The target is a calponin-homology (CH) domain-containing protein from Eumetazoa.

Target sequence: MEHRHKGFGFTAETKRAIDSKYDIESEREALEWIDAVLGGNSGLKGVTGKDNVQQALANGIILCNLMNAINPGAVKKVHPENANKFKHQENVHNFLVGSEAYGCHRGDIFQTVDLTEDRNMPAVIKGIHTLGRTAQKNNFSGPTIGPKVSTPNKREFSEEQMRHGRVHGI

Starting nanobody, numbered sequentially along the chain: QLQLVESGGGLVQAGGSMRLSCAASRNVFIVGWGWHRQAPGKQRELVAKIGVGSAYYADSVKGRFTISRDNTKNTVYLQMNSLKVEDTAVYYCAANVLNAAELYWGQGTQVTVSS

Predicted complex (target, then binder):
């Protein structure tokens, strides 16, 4: 193994080790959840594999739409696909800010570069799962993410709407 | 291109009820809707908003107003009960359309609550 000493925060060996943790089943659960929340209109149908998912999510548009579907107005400006790379990085940043404000803990989500620079896609997928579980904790009555462990807690959701009356945005 | 059309406004006596509607002019996926209002001499304020599975209300209307949506009609509603003179305002709907850069706004509908 040849080790390069140019910034020990991220090497080719480190990237390979991180990428080896990428779980296709966790990916599928995350993407299916996003697509369900967005009414089958996410653009993620048929997308599979770390590199394809990174490319699909990298401009931040789908993630911002997801955040706004869960918590309307959480991301005030979503830059379009034809915007430059800097604007797309801002989309991802604004998604993460929105997720944290919604109740995701910083250690359980990802950093902008994890997605936009393809540094840690396992963390990106984990962050989406964190957002989905946080939505359940916040009594989001839409589709649930991941394994069907939340079924026993499914019930009438009128109380959730009343509990969420203080969140601002849009 | 896309237009939001509010309806249902008008004159109502205090204590009464009124339902506002807002429909999108074409079939698009709307991520979330909001109702805002602007009373004379005041800034526009959020009244209520609704996403896919969540609804949120300003404190001034909580318990009296209910926001709902009908995705098959691309329409949002605001049911306003126990109306007060202070609710008099122009009410605007807003829509966050999937992949749109900014919100779409309706032209507004006047609600006047008389004592």

All structures and outcomes here are computed, so each verdict rests on a predicted interface rather than an experiment.

Design 1. What does V31I+S54G+Y56I, spanning CDR1 and CDR2, do to the starting nanobody, the first reference?

Result: It is expected to be a much weaker binder. In the reference, Val31 rests on the target's Asn68 and Ala69, Ser54 hydrogen-bonds to the backbone of target Ile70, and Tyr56 lies against target Val167. The variant cannot be placed reliably, and no single change can be blamed.

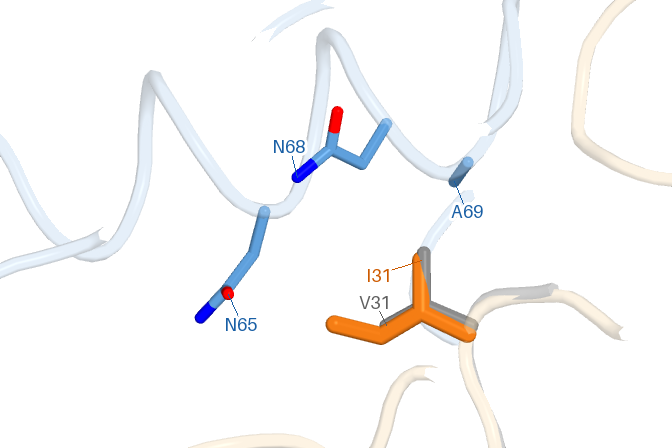
V31I laid onto the reference pose near target Asn65, Asn68 and Ala69, with the old side chain gray, the new one orange and target residues blue. These views use one predicted model apiece and draw its polar contacts as dashes; the text follows the consensus of the predictions, so the two can differ.

Design 2. How does G53P+Y56M+L103M, in CDR2 and CDR3, compare?

Result: It underperforms badly in silico, with no dependable binding geometry. The backbone of binder Gly53 originally hydrogen-bonds to target Ser141. Proline restricts the backbone and lacks an amide hydrogen, so it may not suit this spot, though the binder also loses the Tyr56 ring. Its Leu103 has no lasting contact to lose.

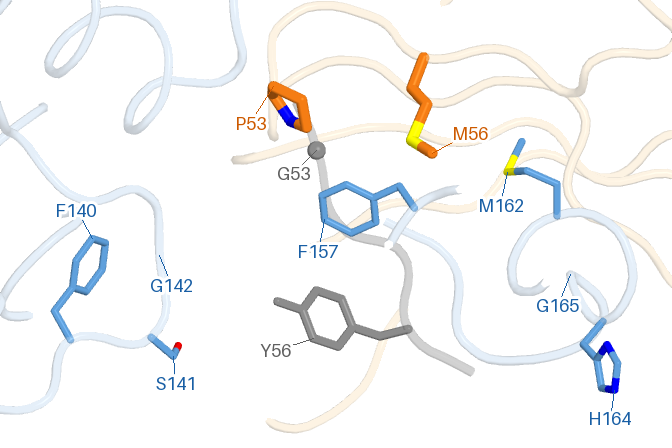
G53P+Y56M, with target residues including Phe140, Ser141 and Gly142.

Design 3. What follows from G32D+S54F+N96M, one change in each CDR?

Result: Predicted binding is far weaker. In the reference, Gly32 makes no stable contact and Asn96 only grazes target Asn68. Phenylalanine cannot reproduce the serine's hydrogen bond to target Ile70, a plausible cost, but the modelled complex is too uncertain to confirm it.

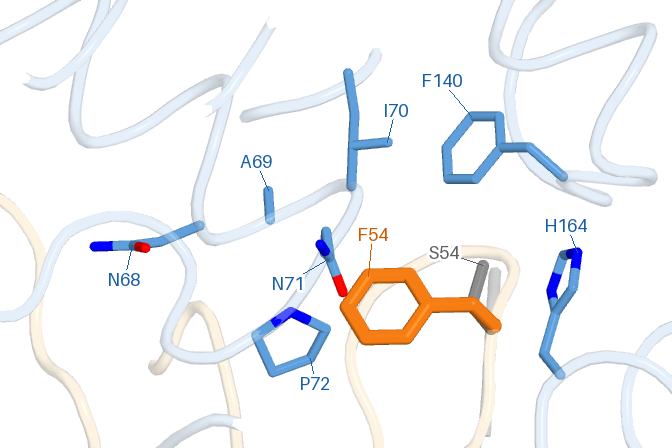
S54F laid onto the reference pose near target Ile70, Pro72 and Phe140.

Design 4. How does the nanobody respond to V31K+G32R+S54T?

Result: It falls far below the reference in silico and has no trustworthy placement. Threonine keeps a hydroxyl at binder position 54, while CDR1 gains two long, positive side chains. These may fit poorly where a compact valine meets target Asn68 and Ala69, but their effect is not isolated.

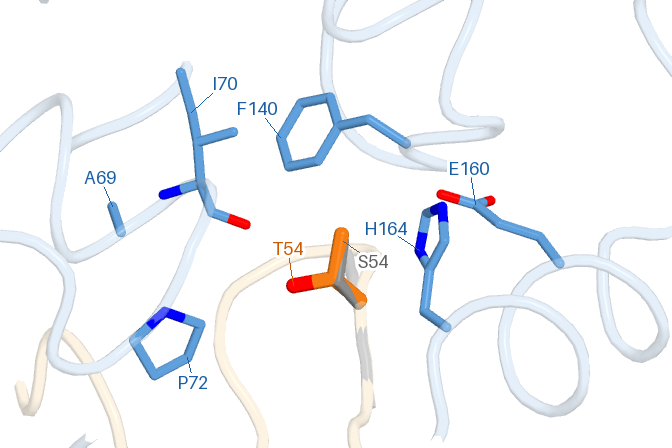
S54T laid onto the reference pose near target Ala69, Ile70 and Phe140.

Design 5. What is the effect of L98N alone, in CDR3?

Result: A much weaker binder is expected. Binder Leu98 sits against the target's Asn41 and Asn65. Asparagine is similar in size but polar, and with it the nanobody has no reliable position. The site therefore seems to need nonpolar packing, even though these target neighbours are polar.

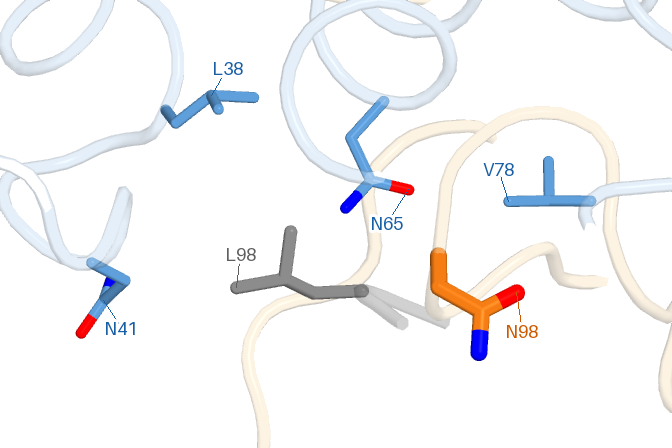
L98N laid onto the reference pose among target Leu38, Asn41, Asn65 and Val78.

Design 6. Where does F29L+A55P+Y56F, in CDR1 and CDR2, stand?

Result: It underperforms by a wide margin in silico, leaving its new contacts uncertain. In the reference, Phe29 covers target Leu38 and Gly39, and Ala55 brushes target Gly165. Losing the CDR1 ring, stiffening CDR2 with proline or removing the tyrosine hydroxyl could each contribute.

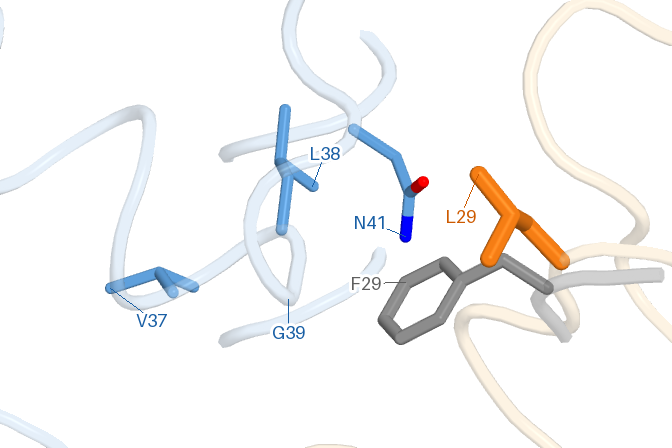
F29L laid onto the reference pose beside target Val37, Leu38, Gly39 and Asn41.

Design 7. What happens with G51L+G53N+A55Y, all in CDR2?

Result: This design is expected to bind far more weakly. Binder Gly51 lies at the edge of target Ala69 and Pro72, while binder Gly53 bonds to target Ser141. All three replacements add bulk and may crowd a closely approaching loop, although no credible complex emerges to show it.

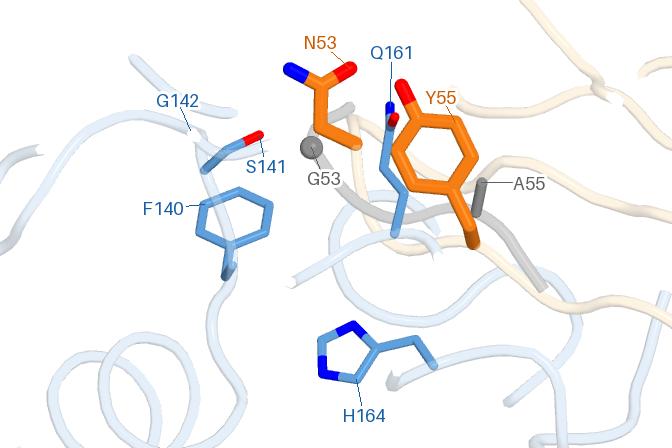
G53N+A55Y laid onto the reference pose near target Phe140, Ser141 and His164.

Design 8. What does S54N do by itself in CDR2?

Result: It greatly outperforms the start in silico and becomes the reference. Binder Ser54 hydrogen-bonds to the backbone of target Ile70, whereas Asn54 bonds to the backbone of target Asn139 and Ser141. The longer amide, with separate donor and acceptor groups, appears well matched to this target loop. The gain comes despite the loss of the backbone-to-backbone bond between binder Gly53 and target Ser141.

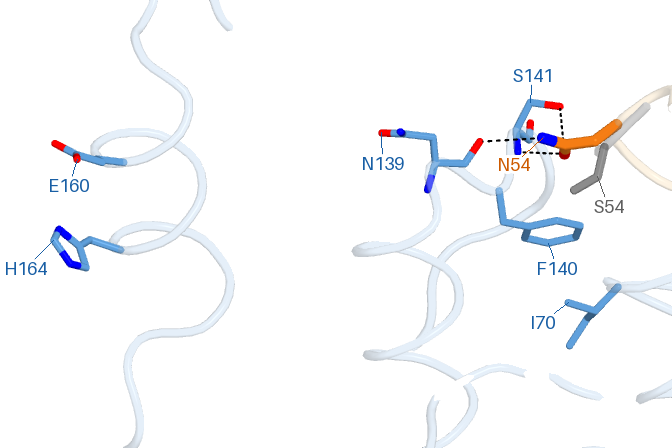
S54N with target Ile70, Asn139, Phe140 and Ser141.

Design 9. With S54N carried forward, how does V31I+N54G+A100G fare?

Result: It is expected to be a much weaker binder. The pose shifts, and binder Gly54 merely skims target Ser141. Binder Ile31 adds contact with target Asn65, while Gly100, like the alanine it replaces, hardly reaches target Val78. Gains elsewhere, including the restored backbone pairing of binder Gly53, do not compensate. Losing the asparagine's bonds is the likeliest cause, given design 8.

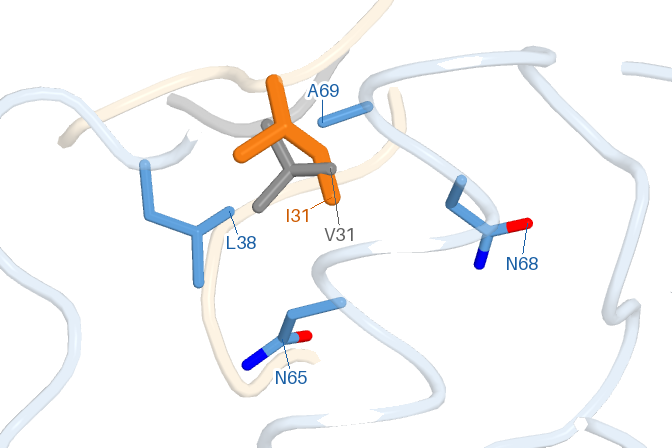
V31I beside target Leu38, Asn65, Asn68 and Ala69.

Design 10. What comes of L103A in CDR3?

Result: The design underperforms the reference in silico. Neither leucine nor alanine at binder position 103 contacts the target consistently. The pose moves, but the contacts do not explain the decline.

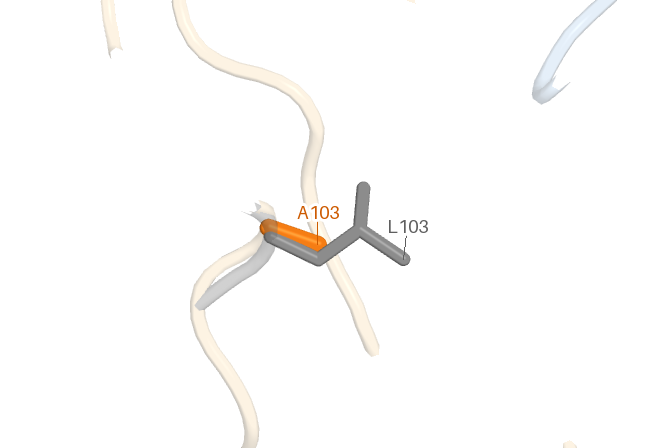
L103A with the old binder laid onto the new pose and no target residue close enough to draw.

Design 11. And what about A101G, in the same loop?

Result: Weaker binding is predicted. Binder Ala101 lightly touches target Lys77 and Val78, and glycine does the same while also brushing target Lys76. These contacts explain little, though glycine may make CDR3 too flexible.

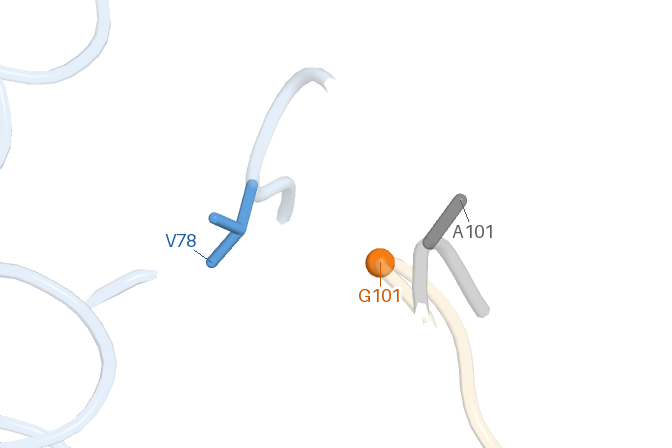
A101G near target Val78, with the old binder laid onto the new pose.

Design 12. How does F29I+V31I+N96I, in CDR1 and CDR3, compare with the reference?

Result: It is expected to be a stronger binder, and all three changes pass into the new reference. Binder Ile96 presses against target Asn68 and Pro72, where asparagine only grazes the former. Binder Ile31 adds target Asn65, while binder Ile29 keeps target Asn41 but gives up Leu38 and Gly39. The pose shifts, bringing new hydrogen bonds from binder Lys49, Tyr56 and Asn99 to target Asn71, Ile70 and Asn65, respectively. This comparison alone cannot divide the credit.

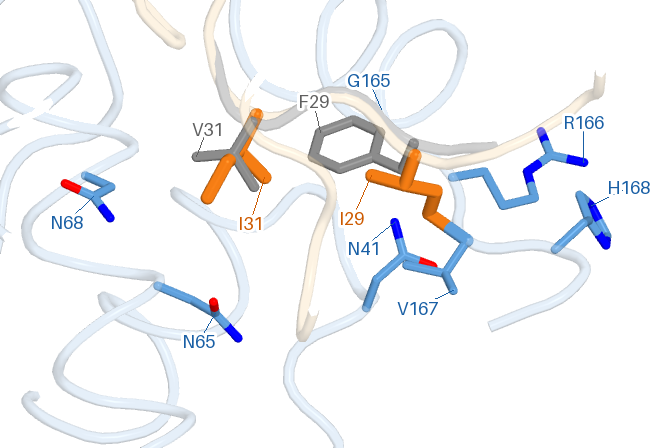
F29I+V31I near target Asn41, Asn65 and Asn68, with the old binder laid onto the new pose.

Design 13. What happens with I29F+I31V+L103A, which restores the starting CDR1 and shortens a CDR3 side chain?

Result: It outperforms design 12 in silico and takes over as the reference. In a shifted pose, binder Phe29 regains target Leu38 and Gly39, binder Val31 lets go of target Asn65, and binder Leu98 reaches target Leu38. The nanobody's Ala103 still has no persistent contact, so its role is unclear.

This design differs from design 10 only by N96I, yet lies above design 8 in the predictions while design 10 lies below. That supports a benefit from binder Ile96, probably through nonpolar packing on target Asn68 and Pro72.

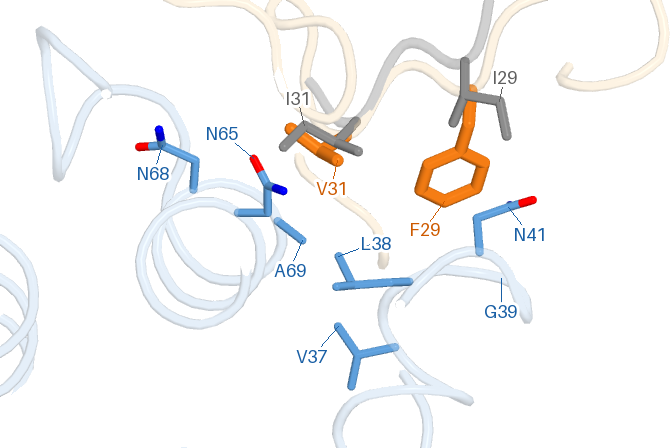
I29F+I31V with target residues including Leu38, Gly39, Asn68 and Ala69.

Design 14. What does K49N+G51S+V52A do in CDR2?

Result: Expected binding drops sharply, and the nanobody cannot be positioned with confidence. In the reference, Lys49 hydrogen-bonds to target Asn71 and the backbone of target Pro72, while Val52 nestles among target Val37, Ala69 and Phe140. Shortening both may sacrifice polar reach and hydrophobic filling, and serine may crowd the space at binder Gly51. The individual costs are unknown.

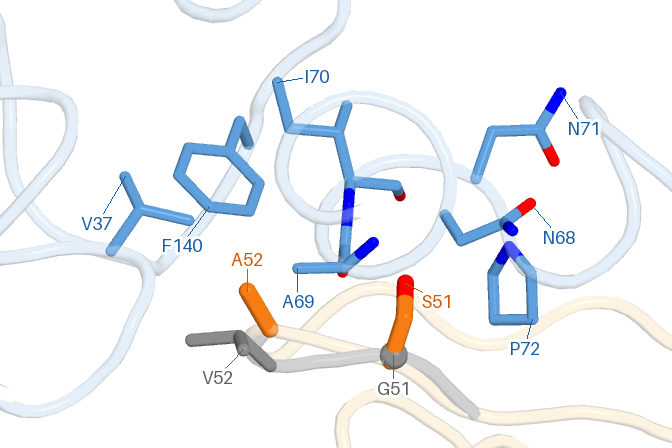
G51S+V52A laid onto the reference pose near target Val37, Ala69, Pro72 and Phe140.

Design 15. How does Y56I+I96Y+A100S, across CDR2 and CDR3, turn out?

Result: It underperforms heavily in silico. Binder Tyr56 bonds to the backbone of target Ile70 and leans on Pro72, whereas isoleucine manages only a glancing contact with target Asn71. Binder Tyr96 keeps target Pro72 but trades Asn68 for Gly73, and binder Ser100 stays marginal at target Val78. A backbone bond to target Ser141 also passes from binder Gly53 to Asn54. The changes at 56 and 96 are both plausible causes.

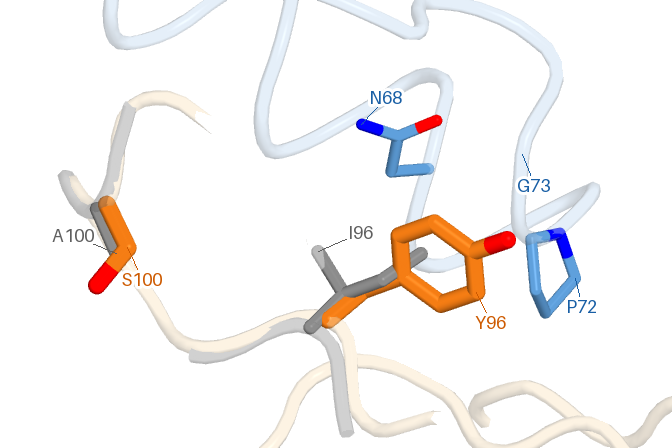
I96Y+A100S with target Asn68, Pro72 and Gly73.

Design 16. What is the effect of K49V alone, in CDR2?

Result: It is expected to be a weaker binder, so the reference stands. Valine preserves packing on target Pro72 and adds target Ile170, but cannot make lysine's hydrogen bonds to target Asn71 and Pro72. Nonpolar contact apparently does not replace them.

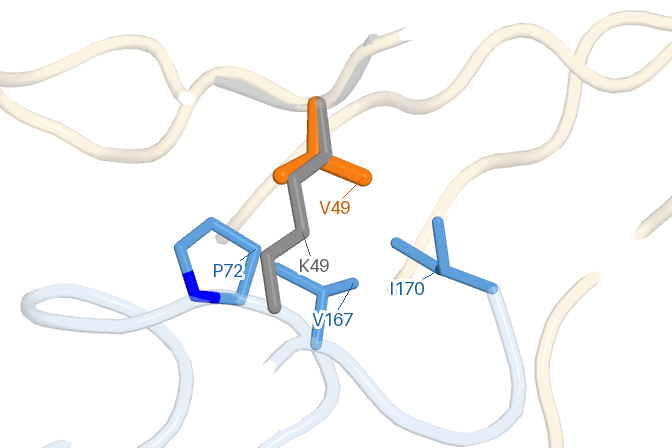
K49V near target Pro72, Val167 and Ile170, with the old binder laid onto the new pose.

The best overall is design 13, which carries S54N+N96I+L103A. It has a confidently modelled interface and is expected to be a much stronger binder than the start.

Final sequence: QLQLVESGGGLVQAGGSMRLSCAASRNVFIVGWGWHRQAPGKQRELVAKIGVGNAYYADSVKGRFTISRDNTKNTVYLQMNSLKVEDTAVYYCAAIVLNAAEAYWGQGTQVTVSS

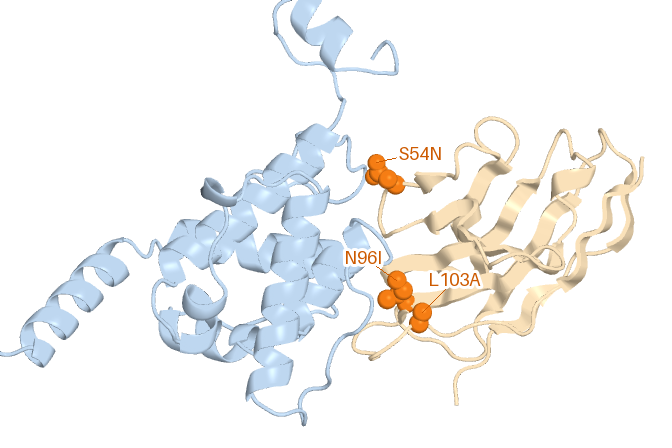
The whole final complex, with the target pale blue, the binder pale orange and the side chains of S54N+N96I+L103A as orange spheres.

Against this target, the predictions favor a CDR2 that hydrogen-bonds to exposed backbone. The clearest gain is an amide at binder position 54, reaching target Asn139 and Ser141. A long donor, binder Lys49, serves target Asn71 and Pro72. The modelled interface also uses binder Tyr56 at target Ile70, binder Gly53 at target Ser141, and binder Val52 among target Val37, Ala69 and Phe140, though these three are tested only in combinations.

Elsewhere, the predictions favor nonpolar packing: binder Ile96 on target Asn68 and Pro72, and binder Leu98 on target Leu38, Asn41 and Asn65. An aromatic Phe29 and a compact Val31 suit CDR1, although isoleucines there are tolerated alongside Ile96. Binder Asn99 bonds to target Asn65, and binder Glu102 forms a salt bridge with target Lys77, but neither is varied.

The predictions argue against making binder position 98 polar, stripping the hydrogen bonds from 49 or 54, and putting glycine at 101, whose backbone pairs with target Val78 in the final model. With less certainty, they also discourage proline or extra bulk at the small residues of CDR2.